# Charge and shape at the surface of CsbD

A protein surface that mixes lysine and arginine with nonpolar side chains and exposed backbone makes conflicting demands. A partner must shed water to cover it, yet every charged or polar group it buries needs something in return. That is the problem posed here by the general stress protein CsbD from Ohtaekwangia koreensis.

The target sequence: MLNNQESESKSLPKTWVDQKANLRKKFTVLRDPDLNYEESEKTEMISKLQAKLGLSDERLLSIMEGR

The starting design, a helical minibinder of 94 residues: SREIEKLIKQIKKTLRKLKKAIGDSDAVEELAQDFNVLLVNLKEAGAAAGGMKKYRKLKKKLKKLFKKILKEAEKDGSMDKEDAEDYAKVAENN

All structures and effects on binding described here are computed, so they are plausible estimates and not measurements. Each trial mutates the current lead, the best design so far, and is compared with it. The starting design is the first lead, and it has no reliably defined position on the target.

## The binder's helices and the target's surface

Trial 1 combines R2Q in the binder's first helix with D83W in its fourth. With the lead's position uncertain, neither original residue has known contacts. The predicted effect is negative. The variant is no easier to place, so the structure offers no explanation.

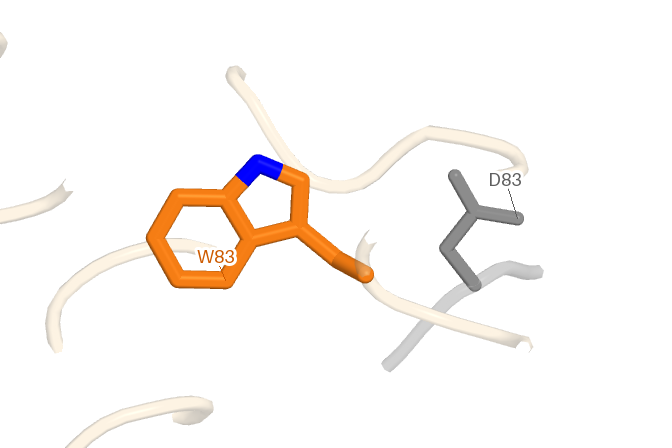
D83W, with the old binder laid onto the new pose, shows the old side chain in gray and the new in orange, while no target residue, blue in these close-ups, is near enough to draw. The close-ups each come from a single predicted structure, whose polar contacts are dashed; the discussion ignores those that don't recur across predictions.

Trial 2 pairs R2Q with E82W, again at positions without known partners. Computed binding is essentially unchanged, and the starting design remains the lead. Adding a large aromatic side chain here, together with R2Q, does not settle the binder on the target.

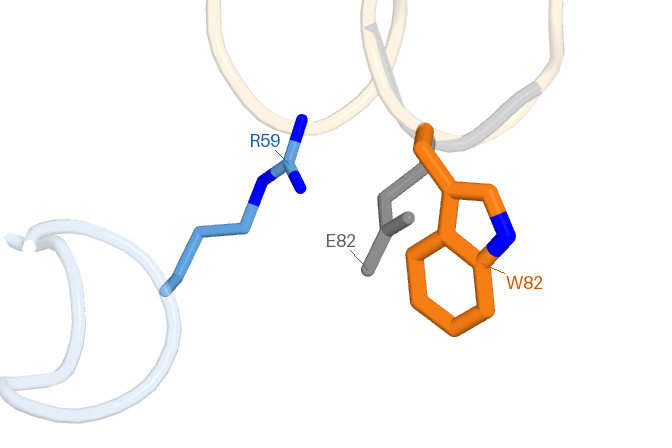
E82W is shown with target R59.

In trial 3, D86S+Y87L removes a carboxylate and an aromatic ring from neighboring positions in the fourth helix, neither with assignable contacts. The pair is expected to hurt. The binding mode stays unresolved, and the cost cannot be divided between the mutations.

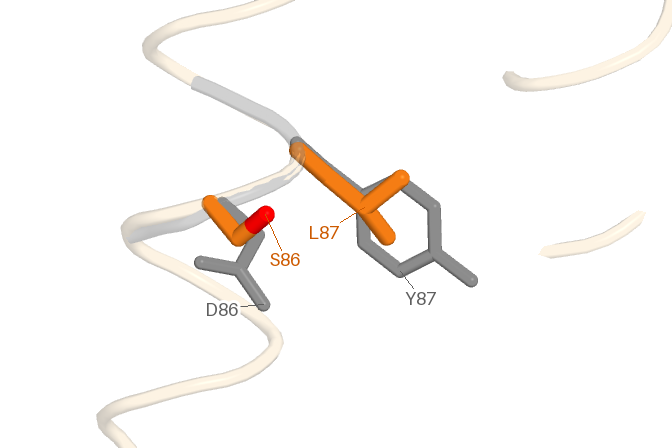
D86S+Y87L is shown with the old binder laid onto the new pose and no target residue in range.

Trial 4, E3K+D86H, replaces acidic residues in the first and fourth helices whose partners are likewise unknown. This variant is predicted to bind more weakly, still without a definite pose. Making the binder more positive may be unfavorable near the target's basic residues, though no contact confirms this.

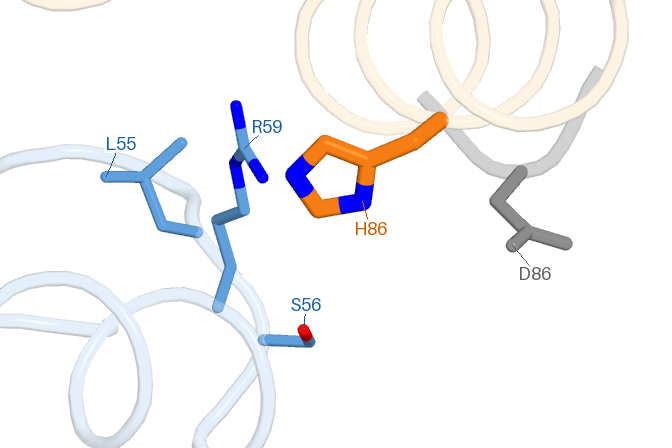
D86H is shown near target L55, S56 and R59, with the old binder laid onto the new pose.

Trial 5 tests A32S in the second helix and K89Y in the fourth, where the lead again offers no dependable contacts. Computed binding goes down. The variant's position is also uncertain, leaving the cause open.

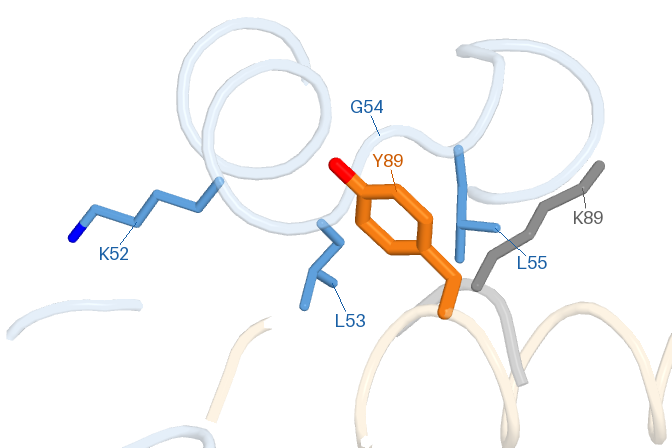
K89Y is shown with target K52, L53, G54 and L55.

Trial 6 introduces K6F+E82Q in the first and fourth helices, replacing charged residues of unknown placement. The modelled interface improves, and this variant becomes the current lead. The binder now has a defined pose, with its F6 just grazing target V29 and its Q82 resting against target R59. Exchanging lysine for a nonpolar ring may ease the approach to a basic surface, but either mutation could be responsible.

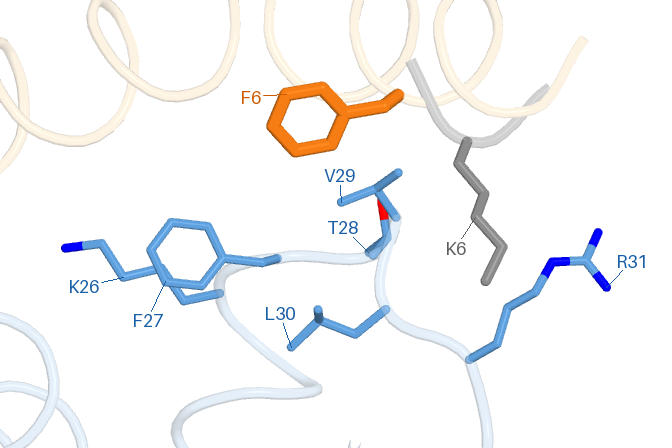
K6F is shown beside the target stretch from K26 to R31.

## Around target K26, F27 and T28

Trial 7 makes the single mutation Y87H. In the current lead, this fourth-helix tyrosine lies against target K26 and F27. The change is expected to hurt, and the binder's position becomes uncertain again. Histidine is smaller and more polar, so it probably covers the phenylalanine ring and the lysine's hydrocarbon stem less well.

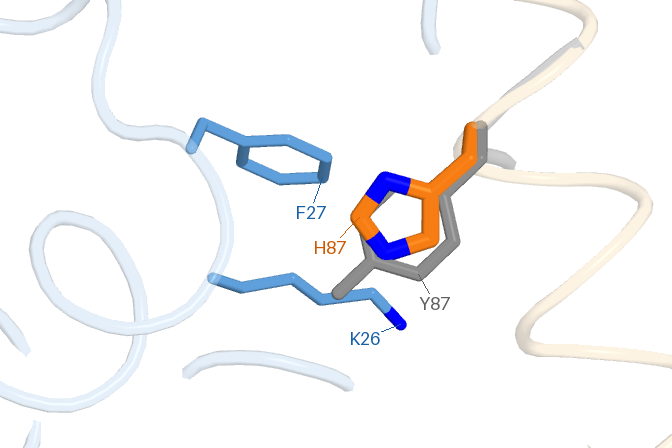
Y87H is shown with target K26 and F27.

Trial 8 is R2Q+D86W. Binder R2 has no lasting contact, whereas D86 touches target K26 and forms salt bridges with K26 and R59. Computed binding falls sharply, and no dependable pose survives. The likelier cause is D86W, which puts a bulky neutral ring where a carboxylate joins positive side chains, although R2Q may contribute.

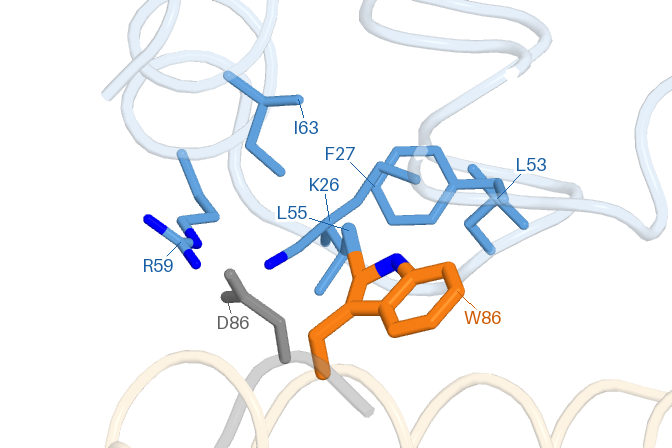
D86W is shown among target K26, F27, L53, L55, R59 and I63.

Trial 9, K9E, reverses the charge of a first-helix lysine that leans on target T28. The predicted effect is positive, and the mutation joins the current lead. The glutamate makes no persistent contact, so the gain is unlikely to come from a direct bond. A negative charge may simply be more comfortable near the target's lysines and arginines.

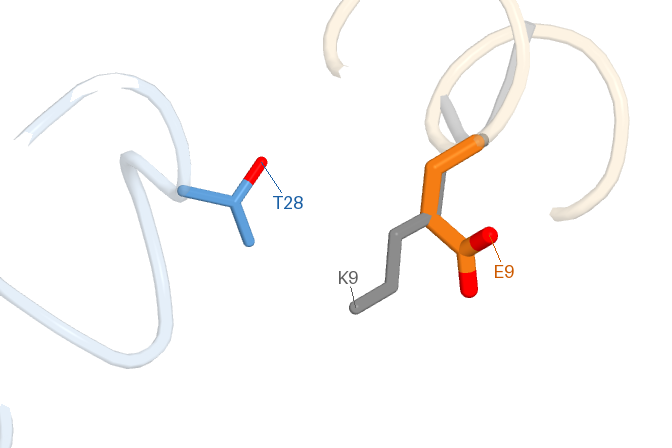
K9E is shown with target T28.

Trial 10 combines K19L in the first helix with D80S in a loop. Neither original residue is in regular contact with the target. The variant is predicted to bind much more tightly, and both mutations are kept.

The new side chains also stay clear of the target, but the pose shifts. Binder Q33 gains hydrogen bonds to the backbone of target K25 and K26, and binder V37 settles against T28. Binder R2 loses its unfavorable proximity to target R31, while binder V90 gives up contact with L55. The mutations may act through the binder's own shape or stability, though the contacts do not reveal how, or which matters more.

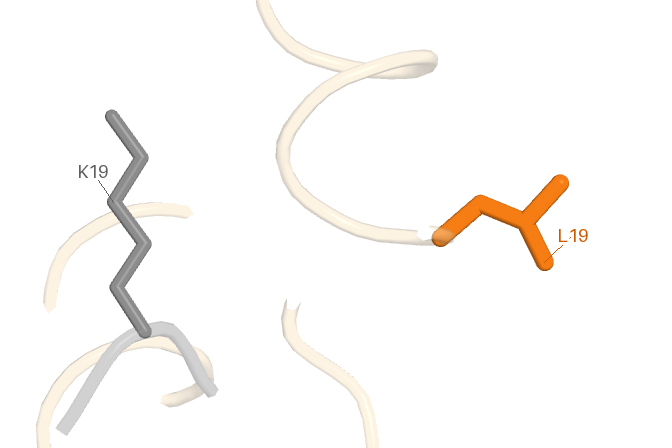
K19L is shown with the old binder laid onto the new pose and no target residue close enough to appear.

## The second and fourth helices at the interface

Trial 11 tests Q33L+V90F. Besides its backbone hydrogen bonds, binder Q33 in the second helix touches target K26 and T28, while V90 in the fourth sits against F27 and L53. The modelled interface deteriorates badly, and the binder can no longer be placed with confidence. Leucine cannot supply the hydrogen bonds, and phenylalanine may overfill the valine's space, but this trial cannot separate those effects.

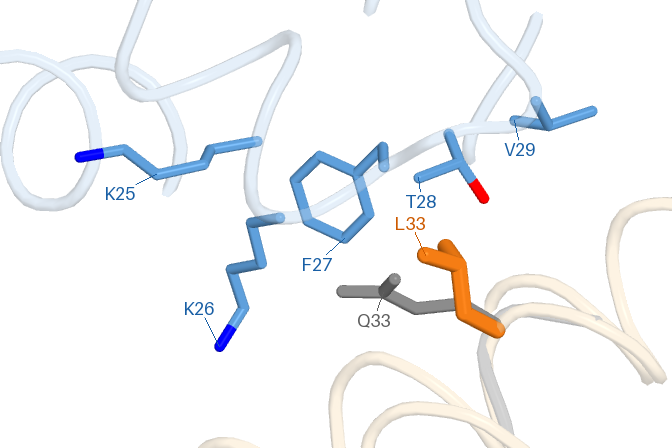
Q33L is shown beside target K25 to V29, with the variant laid onto the earlier design's pose.

Trial 12, V37K+V90Q, replaces binder V37, which meets target T28 and V29, and V90, which meets F27 and L53. The predicted effect is strongly negative, leaving the pose undefined. Both mutations put longer, polar side chains into largely nonpolar contacts, where losing water is probably costly. The lysine also adds positive charge near a basic surface.

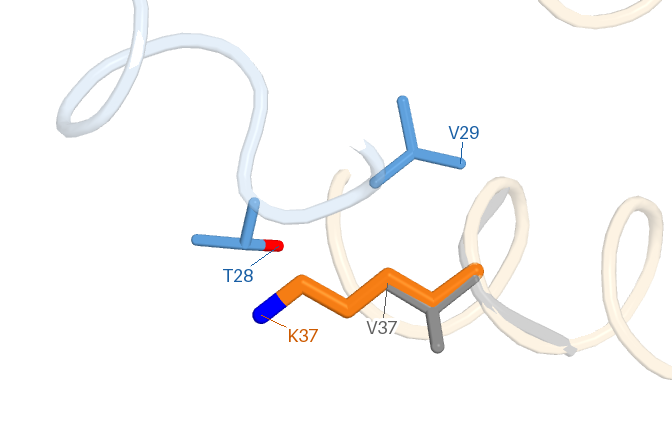
V37K is shown with target T28 and V29, the variant being laid onto the earlier design's pose.

Trial 13 makes Q82E+N93M in the fourth helix, restoring the original residue at 82. Binder Q82 touches target R59, and N93 hydrogen-bonds to the backbone of A51 and K52 while contacting L53 and G54. Computed binding goes up, and the current lead takes on both mutations.

Binder E82 keeps the R59 contact and adds a salt bridge to target R67. M93 gives up the hydrogen bonds and lies along target K52, L53 and G54. Nearby, binder D83 gains a salt bridge to R59, and D86 gains contact with F27. Better charge pairing and the flexible, nonpolar methionine are both plausible sources of the gain.

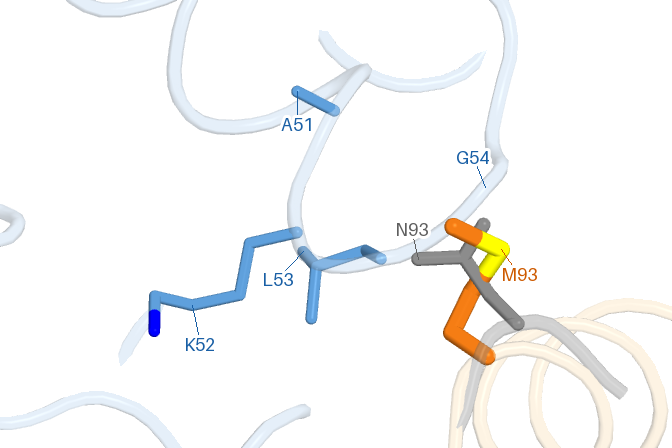
N93M is shown with target A51, K52, L53 and G54.

Trial 14 takes Q33L alone. The binder's glutamine still hydrogen-bonds to the backbone of target K25 and K26 and touches T28. The variant is predicted to bind far more weakly and has no settled position, so this mutation is damaging even without V90F. Leucine is similar in size but lacks the amide, which suggests that the backbone hydrogen bonds help fix the second helix in place.

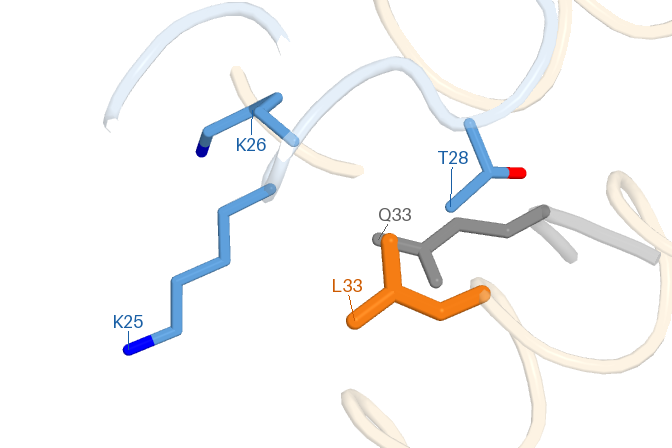
Q33L is shown with target K25, K26 and T28.

## Target R31 and the basic and nonpolar patches

Trial 15 is S1D+E44P. The binder's N-terminal serine has no consistent partner, while E44 in the second helix forms a salt bridge with target R31. The pair is expected to hurt considerably. Neither new residue holds a contact, and that salt bridge is gone. Proline also lacks the backbone NH that a helix needs, so E44P is the more probable cause, although it is not tested alone.

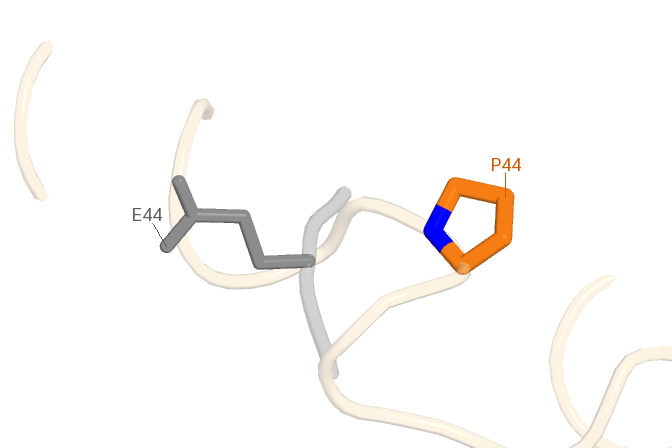
E44P is shown with the old binder laid onto the new pose and no target residue within drawing range.

Trial 16, M93E, changes the binder methionine that lies along target K52, L53 and G54. Computed binding drops steeply, and the pose becomes unreliable. A nearby lysine might seem to invite glutamate, but this spot also presents a leucine and backbone carbonyls. It accommodates neutral asparagine or methionine, whereas a carboxylate would probably lose water and face partially negative oxygens.

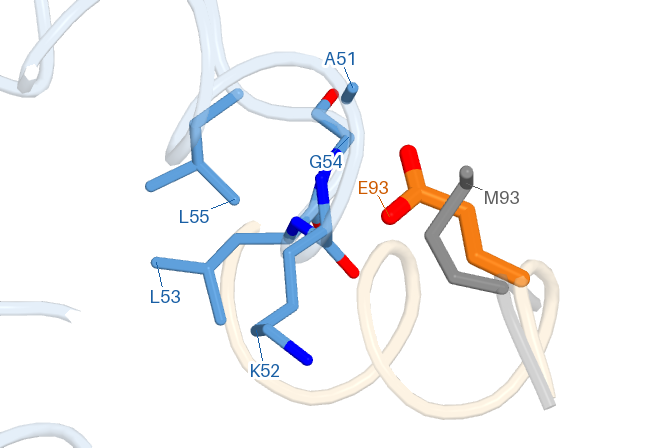
M93E is shown beside target A51 to L55, with the variant laid onto the earlier design's pose.

Trial 17, D86G, removes a binder side chain that touches target K26, F27, L55 and R59 and forms salt bridges with K26 and R59. The predicted effect is large and negative, with no clear pose remaining. Glycine offers neither charge nor contact surface, and it may loosen the helix. Every tested variant lacking this aspartate fares worse, consistent with a central role for its carboxylate.

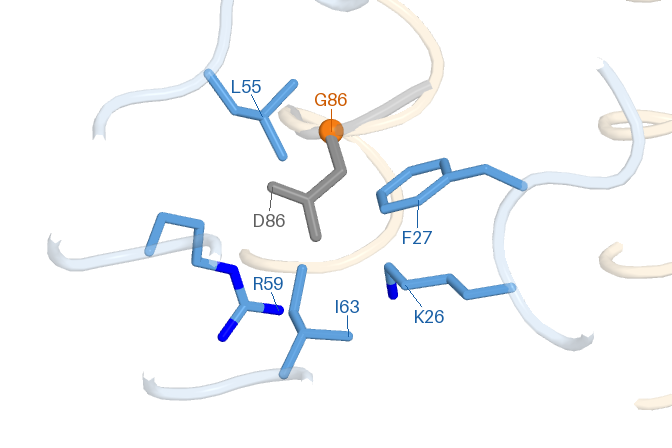
D86G is shown among target K26, F27, L55, R59 and I63, with the variant laid onto the earlier design's pose.

## What CsbD asks of a binder

The best design overall comes from trial 13 and differs from the start by K6F+K9E+K19L+D80S+N93M. Its interface is confidently modelled, and it is predicted to bind much more tightly than the starting design.

The final sequence: SREIEFLIEQIKKTLRKLLKAIGDSDAVEELAQDFNVLLVNLKEAGAAAGGMKKYRKLKKKLKKLFKKILKEAEKDGSMSKEDAEDYAKVAEMN

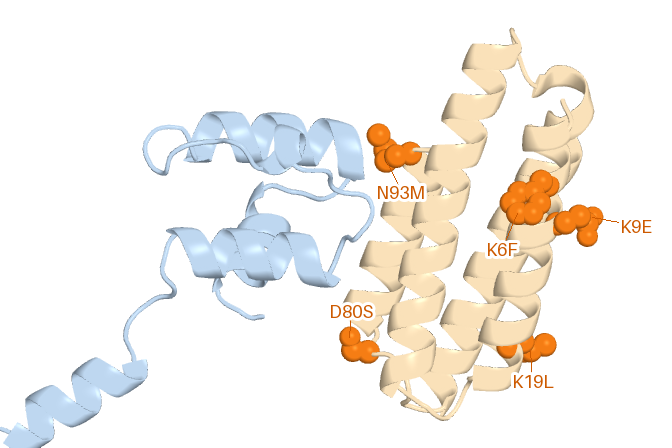
The final complex shows the target in pale blue and the binder in pale orange, with side chains that differ from the start as orange spheres.

The predictions favor an interface carried by the binder's second and fourth helices, with acidic side chains facing the target's positive charges. Binder D86 and D83 pair with target K26 and R59, E82 with R67, and E44 with R31. Of these, D86 has the strongest support. Exposed target backbone at K25 and K26 calls for a hydrogen-bond donor such as binder Q33.

Between the charges, the predictions favor well-fitted nonpolar surface. Binder V37 and V40 cover target V29, V90 meets F27 and L53, and M93 lies along K52 to G54. Binder Y87 covers K26 and F27 while hydrogen-bonding to the K26 backbone, and K89 rests on L55. Positions without direct contacts also deserve attention, since mutations there can shift the pose.

The predictions argue against removing the carboxylate at 86, replacing the amide at 33 with leucine, shrinking Y87 to histidine or placing an acid at 93. On evidence from paired mutations only, they also discourage long polar side chains at 37 and 90, a bulky ring at 90, and proline within the second helix.